Client: What about this leucine at the start of a helix, just past the target's N-terminal strand? The nanobody's CDR3 touches it with both backbone and side chains.

The target is a DUF1844 domain-containing protein from Planctomycetota, possibly a single domain of it: MPATIQAPLDMVESIAAMRLPPKADGYLQNLMDRNNEGDLTEQEREELEALVEISETIALLRSQALDLLGRRP

The starting nanobody, numbered sequentially along its chain, is: QVQLAESGGGLVQAGGSLRLSCAASGRLSGFNSIGWFRQAPGKERDFVAGIDIESGTTYYADSVKGRFTITRDNYKNTLYLQMDSLKPEDTAVYYCKGTRIDRKERLVTVVWGQGTLVTVSS

The two are predicted to dock like this:
């Protein structure tokens, strides 16, 4: 079935520009670096997993917004 | 509103070829981009190939590079996907998608076709 979808351009552009906030991104990078060195506590390992999931969700949403804007790949 | 309709799907042996058509009810130049997506049973709809209408730049998923080719006929307002060296993994419903960005009205419009089934047997 054919479909037509419309969305506000400003909303789509905002999602396409979405990034993990700087403090969270910095903490994620720190955790990733220390994980590579085997230097995480169990709690920090759990925090790393959560931040990776959030980062992946943001990346997915950003990719979907870019698809709507015709900016692929 | 412009509509898209796919055709050309069917059953083909592995190694064979098919050409899909995406006919627009209006001018292709009304879109910023047009492309092909596919959805295999039980899977998400994946990007296959696309073209930026203004620049003519084409894009391909890694899985189809060298085997699939986008062409267009602006007079017939039709986009084509030439699919060569087909594999069973290419079996999917293929969808045409067009995107129009209206900066004056501040809208993004996405148009999907109905899909055309491609089955590649081993």
């Amino acid at each position: 079935m054919p479909a037509t979808i419309q969305a506000p351009l400003d909303m789509v552009e905002s999602i396409a520009a979405m990034r993990l906030p700087p403090k969270a991104d910095g903490y994620l990078q720190n955790l990733m670096d220390r994980n590579n060195e085997g230097d995480l506590t169990e709690q920090e390992r759990e925090e790393l997993e959560a931040l990776v999931e959030i980062s992946e969700t943001i990346a997915l949403l950003r990719s979907q917004a870019l698809d709507l804007l015709g900016r692929r790949p | 509103q412009v509509q898209l309709a796919e055709s050309g799907g069917g059953l083909v042996q592995a190694g064979g070829s098919l050409r899909l058509s995406c006919a627009a009810s209006g001018r292709l130049s009304g879109f910023n981009s047009i492309g092909w997506f596919r959805q295999a049973p039980g899977k998400e709809r994946d990007f296959v190939a696309g073209i930026d209408i203004e620049s003519g730049t084409t894009y391909y998923a890694d899985s189809v590079k060298g085997r699939f080719t986008i062409t267009r006929d602006n007079y017939k307002n039709t986009l084509y996907l030439q699919m060569d060296s087909l594999k069973p993994e290419d079996t999917a419903v293929y969808y045409c998608k067009g995107t129009r960005i209206d900066r004056k009205e501040r809208l993004v419009t996405v148009v999907w076709g109905q899909g055309t089934l491609v089955t590649v047997s081993s």

Consultant: That is target Leu9. CDR3 and the adjoining framework pair with the target's backbone from Ala3 to Leu9, and CDR3 also reaches target Leu68 and Leu69. All structures and binding effects here are computed, not measured. Each mutant is compared with the reference, the best design so far.

Client: What do R106F and T109Q do in CDR3? Binder Arg106 has a backbone hydrogen bond with target Leu9, and binder Thr109 packs and hydrogen-bonds with target Gln6.

Consultant: Computed binding goes down, so the reference stays. No reliable complex emerges. Either change might disturb the strand pairing, but their effects cannot be separated.

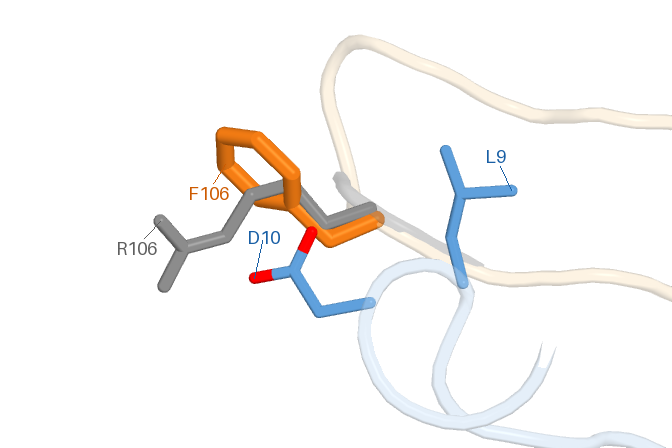
R106F beside target Leu9 and Asp10, with the old side chain gray, the new one orange and target residues blue. Each close-up shows one of several predicted models, with close polar atoms joined by dashes; a bond that most other predictions lack is treated as absent in the text.

Client: And S33H with Y59G? Ser33 in CDR1 grazes target Gly70, while Tyr59 in CDR2 rests against target Pro73.

Consultant: Computed binding holds about level, and neither is kept. His33 packs on Gly70 and hydrogen-bonds to the target backbone at Leu69 and Gly70, while Gly59 makes no lasting contact. Gain and loss may cancel.

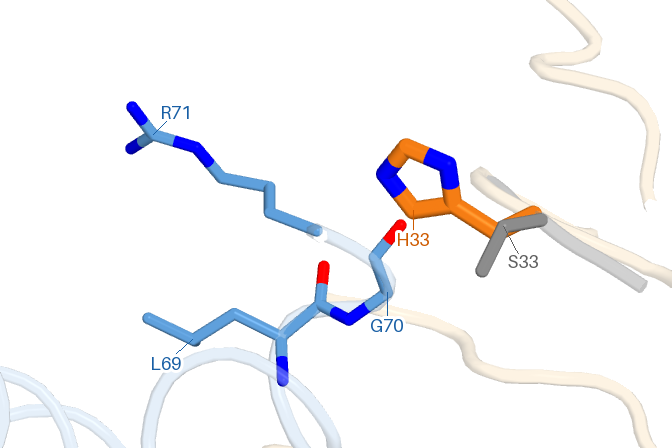
S33H with target Leu69, Gly70 and Arg71.

Client: Take I101F and R106L. Binder Ile101 lies against target Leu9 and Leu69, and Arg106 has its backbone bond to Leu9.

Consultant: This pair sends computed binding down and is dropped. The pose is uncertain, though a phenyl ring may be too bulky between those leucines.

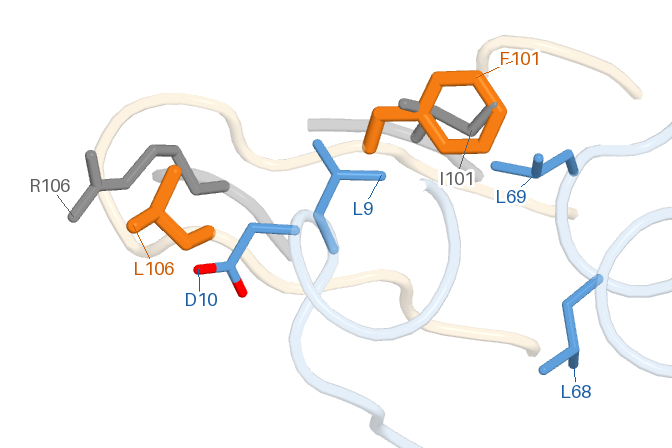
I101F and R106L with target Leu9, Asp10, Leu68 and Leu69.

Client: How about T99S with I101V? Both CDR3 residues touch target Leu69, and Ile101 also touches Leu9.

Consultant: Computed binding goes up, making this the reference. Val101 keeps both leucine contacts, and Ser99 sits lightly against target Asp67 through Gly70. Each change removes one carbon, which may let the loop settle closer.

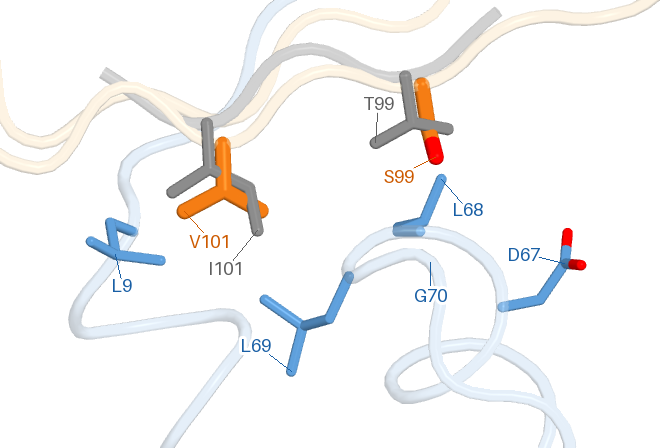
T99S and I101V with target Leu9 and Asp67 through Gly70.

Client: What of S33G and R106K? Binder Ser33 now packs on target Gly70, and Arg106 still pairs with Leu9.

Consultant: There is little movement in computed binding, so the reference stands. Gly33 only brushes Gly70. Lys106 retains the bond to Leu9, as suits an interaction made by the main chain.

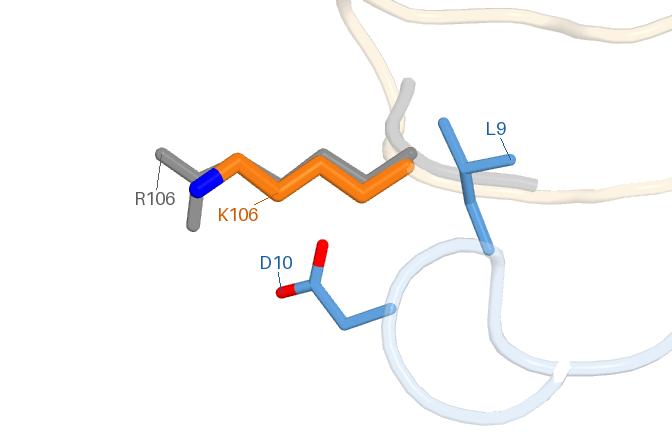
R106K near target Leu9 and Asp10.

Client: Suppose T57S accompanies R106L. Thr57 in CDR2 has no lasting target contact, and Arg106 meets Leu9 through its backbone.

Consultant: Up goes computed binding, and both changes enter the reference. Ser57 stays clear of the target. Leu106 keeps the backbone bond and adds hydrophobic packing on Leu9, a plausible source of the gain, although binder Val108 loses touch with target Leu68. Since leucine is tolerated here, I101F looks the likelier cause of the earlier drop.

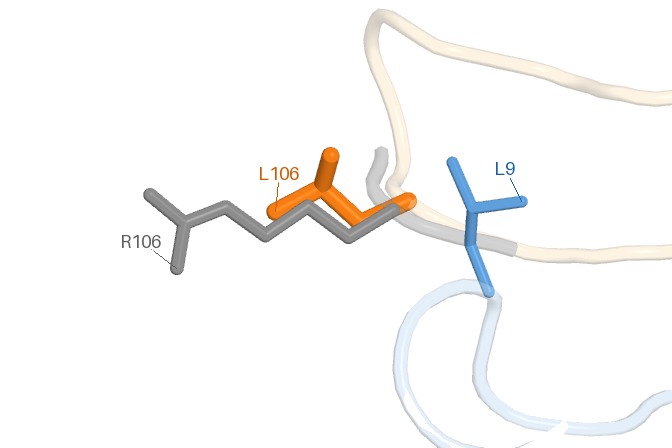
R106L against target Leu9.

Client: What happens with Y59S and S99Y? Binder Tyr59 now leans on target Arg72, while Ser99 packs on target Leu68 and hydrogen-bonds to its backbone.

Consultant: Computed binding goes down sharply, and the pair is discarded. There is no trustworthy pose. I suspect tyrosine cannot fit where serine approaches the target backbone, though losing the ring at 59 may contribute.

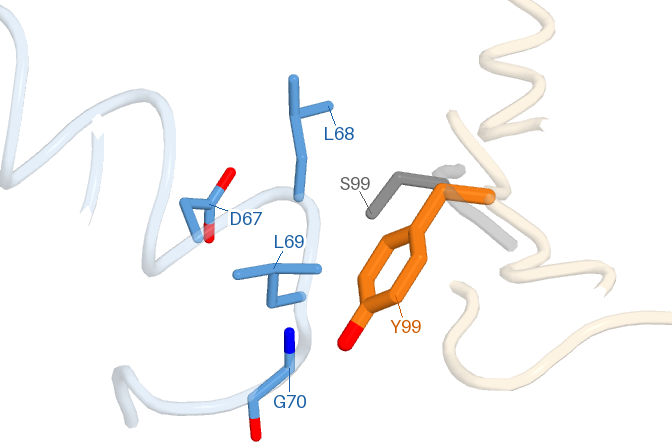
S99Y with target Asp67 through Gly70.

Client: Consider Y59W and V108Y. Tyr59 touches target Arg72. Binder Val108 pairs with the backbone of target Ala7 and packs on Leu9 and Val12.

Consultant: The mutant takes computed binding far down and is set aside, with no dependable pose. Valine suits a strand and a small hydrophobic patch, so tyrosine may crowd the site, but Trp59 could share the blame.

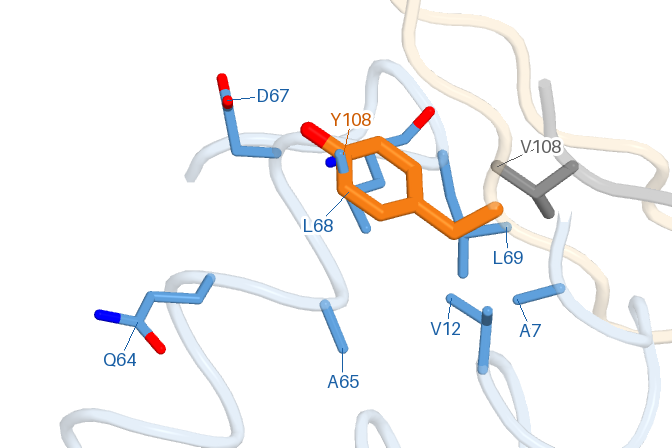
V108Y laid onto the reference pose, with target residues including Ala7, Val12, Leu68 and Leu69.

Client: And V101D with V108W? Both binder valines contact target Leu9, with Val101 also on Leu69 and Val108 on Ala7 and Val12.

Consultant: Computed binding goes down steeply, leaving the reference as it is. The complex is not confidently placed. Burying a carboxylate between leucines should be costly, as could forcing tryptophan into a valine's space.

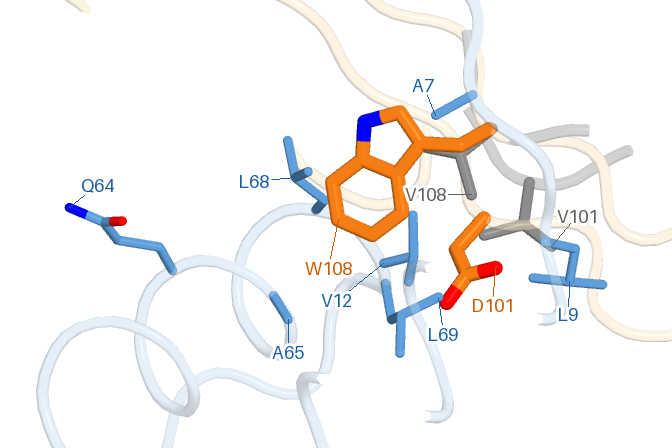
V101D and V108W laid onto the reference pose, with target residues including Ala7, Leu9, Val12 and Leu69.

Client: What about Y59R and V108I? Again, Tyr59 lies on target Arg72, and Val108 meets Ala7, Leu9 and Val12.

Consultant: With these, computed binding goes down, so neither carries forward. Ile108 keeps the old contacts and adds target Leu68 and Leu69. Arg59 forms a salt bridge with target Asp67 but sits near positive Arg72, which also loses its packing with binder Phe47. That repulsion may outweigh the new contacts.

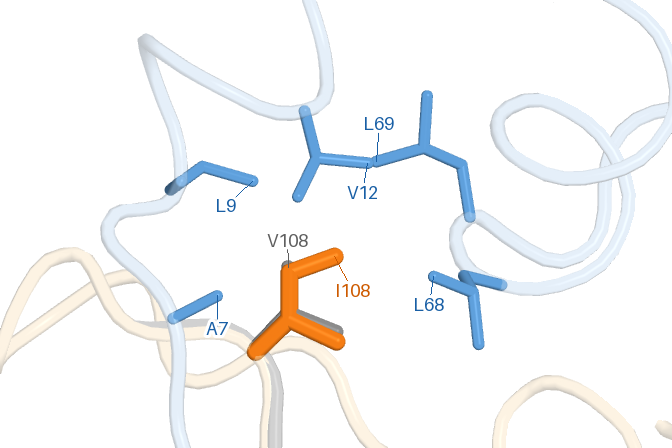
V108I with target Ala7, Leu9, Val12, Leu68 and Leu69.

Client: How do N32A and D52A fare? Asn32 in CDR1 skims target Leu69 and Gly70, and Asp52 in CDR2 is near target Asp67.

Consultant: They bring computed binding up and join the reference. Ala32 packs on Leu69, while Ala52 just reaches Gly70. Better hydrophobic contact and relief of repulsion between the aspartates could both help, even though binder Lys97 loses a salt bridge with Asp67.

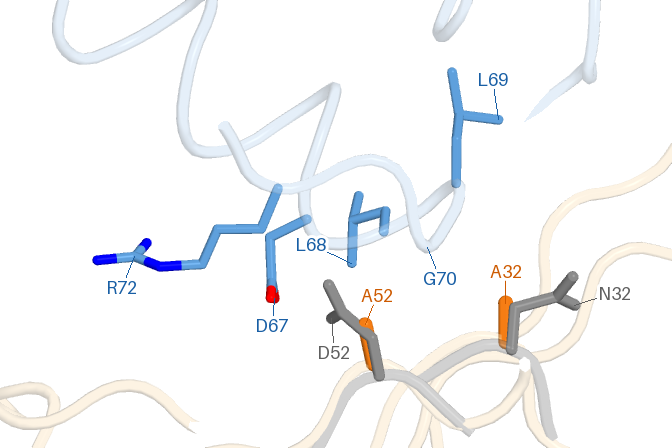
N32A and D52A with target Asp67 through Gly70 and Arg72.

Client: Take S99M and V110T. Ser99 hydrogen-bonds and packs with target Leu68, and Val110 in CDR3 pairs with the backbone of target Ile5.

Consultant: Computed binding goes a long way down, and both are left behind. No convincing pose forms. Methionine has no hydroxyl and needs more room, while threonine puts a polar group near a hydrophobic surface. Either might matter.

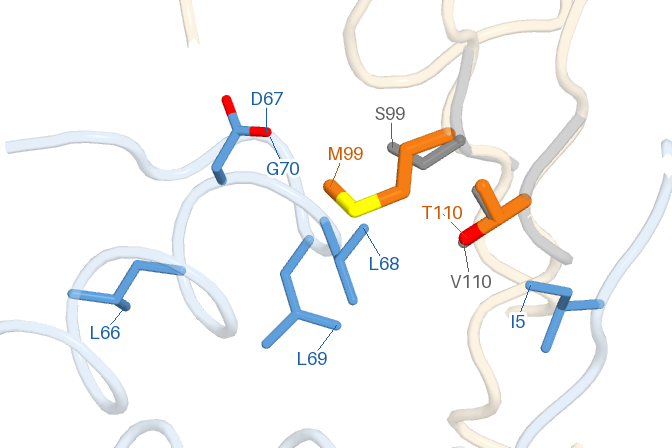
S99M and V110T laid onto the reference pose, with target Ile5 and Leu66 through Gly70.

Client: And S99H with V111L? Ser99 sits on target Leu68, whereas binder Val111 hardly reaches target Ala3 and Thr4.

Consultant: Here computed binding goes down heavily, so the reference holds. The pose is unresolved. Because Val111 makes so little contact, the larger residue at 99 is the stronger suspect.

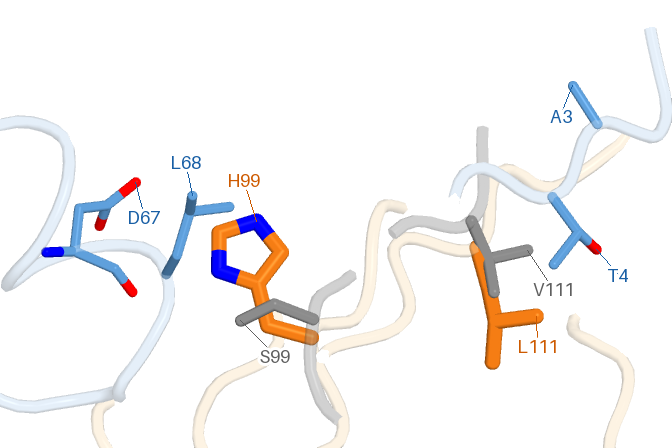
S99H and V111L with target Ala3, Thr4, Asp67 and Leu68.

Client: What of S99Q with L106F? Ser99 has its bond to target Leu68, and Leu106 both pairs and packs with Leu9.

Consultant: Computed binding goes well down, with no settled pose, and the mutant is dropped. Glutamine can donate hydrogen bonds, so size may be the trouble at 99. However, the other mutant carrying Phe106 also loses ground.

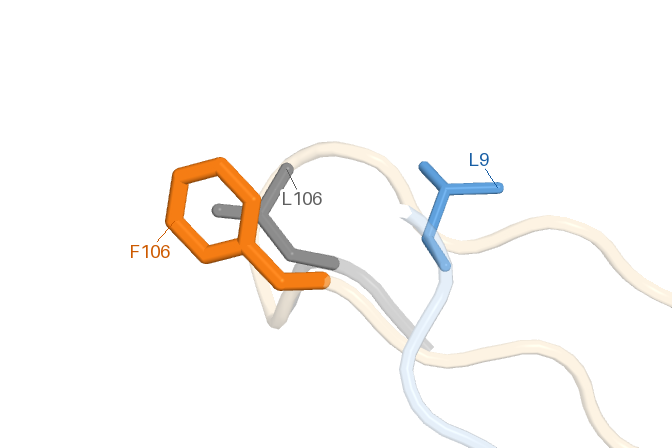
L106F beside target Leu9.

Client: How about Y59Q and T109S? Tyr59 now packs on target Arg72 and hydrogen-bonds to its backbone. Thr109 packs and hydrogen-bonds with target Gln6.

Consultant: The result is that computed binding goes down, and neither is retained. Gln59 keeps the packing without the bond, while Ser109 keeps the bond without the packing. Binder Gln1 also leaves target Thr4. These losses probably add up.

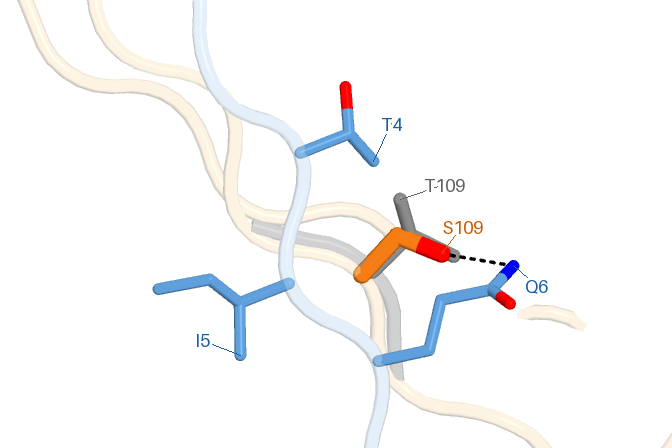
T109S with target Thr4, Ile5 and Gln6.

Client: And R103Y with L106K? Arg103 in CDR3 forms a salt bridge with target Glu13 but lies near target Arg71. Leu106 pairs and packs with Leu9.

Consultant: Computed binding goes up, and this becomes the reference. Tyr103 packs on Leu9 and hydrogen-bonds to Arg71, apparently a good exchange for a salt bridge that comes with repulsion. Lys106 keeps only the backbone bond, so the ring may take over its packing role. Binder Gln1 loses contact with target Thr4.

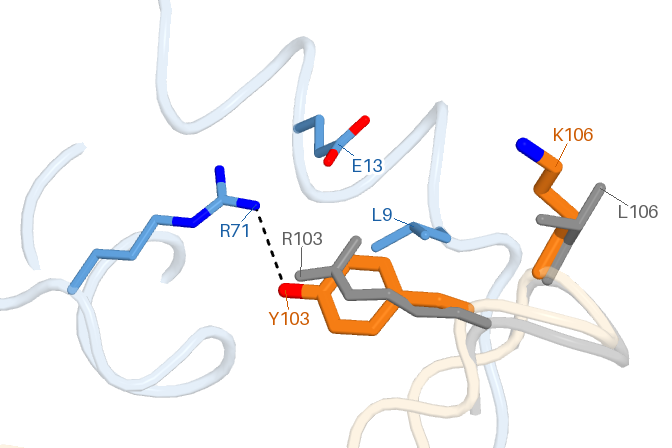
R103Y and L106K with target Leu9, Glu13 and Arg71.

Client: Which design comes out best overall?

Consultant: That one, carrying N32A, D52A, T57S, T99S, I101V, R103Y and R106K. Its computed binding is far above the start's, with moderate confidence in the predicted interface.

Its sequence is: QVQLAESGGGLVQAGGSLRLSCAASGRLSGFASIGWFRQAPGKERDFVAGIAIESGSTYYADSVKGRFTITRDNYKNTLYLQMDSLKPEDTAVYYCKGSRVDYKEKLVTVVWGQGTLVTVSS

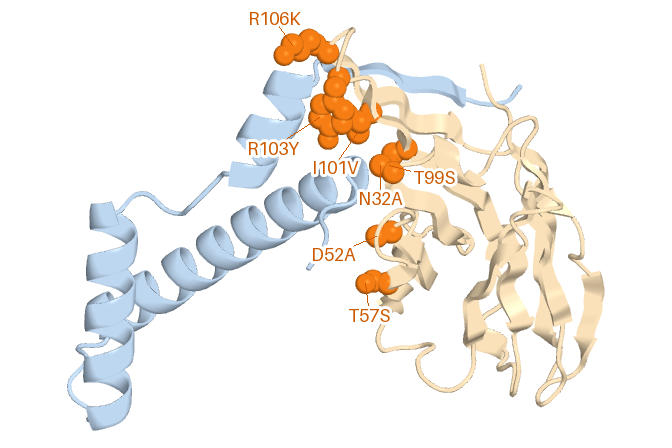
The final complex, with the target pale blue, the binder pale orange and side chains that differ from the start as orange spheres.

Client: So what does this target want from a binder?

Consultant: The predictions favor backbone pairing of binder positions 106, 108, 110 and 112 with target Leu9, Ala7, Ile5 and Ala3, with Thr109 meeting Gln6. Compact hydrophobic side chains at 101 and 108 cover target Leu9, Val12 and Leu69, and Val110 rests on Leu68. Position 99 favors a small serine that can bond to the Leu68 backbone. Tyrosines at 103 and 59 suit target Arg71 and Arg72, while 106 accepts lysine, arginine or leucine.

They argue against bulk at 99, aromatic rings at 101, 106 and 108, charge at 101, and like charges facing Asp67, Arg71 or Arg72. Since every mutant pairs two changes, these single-position preferences remain inferences.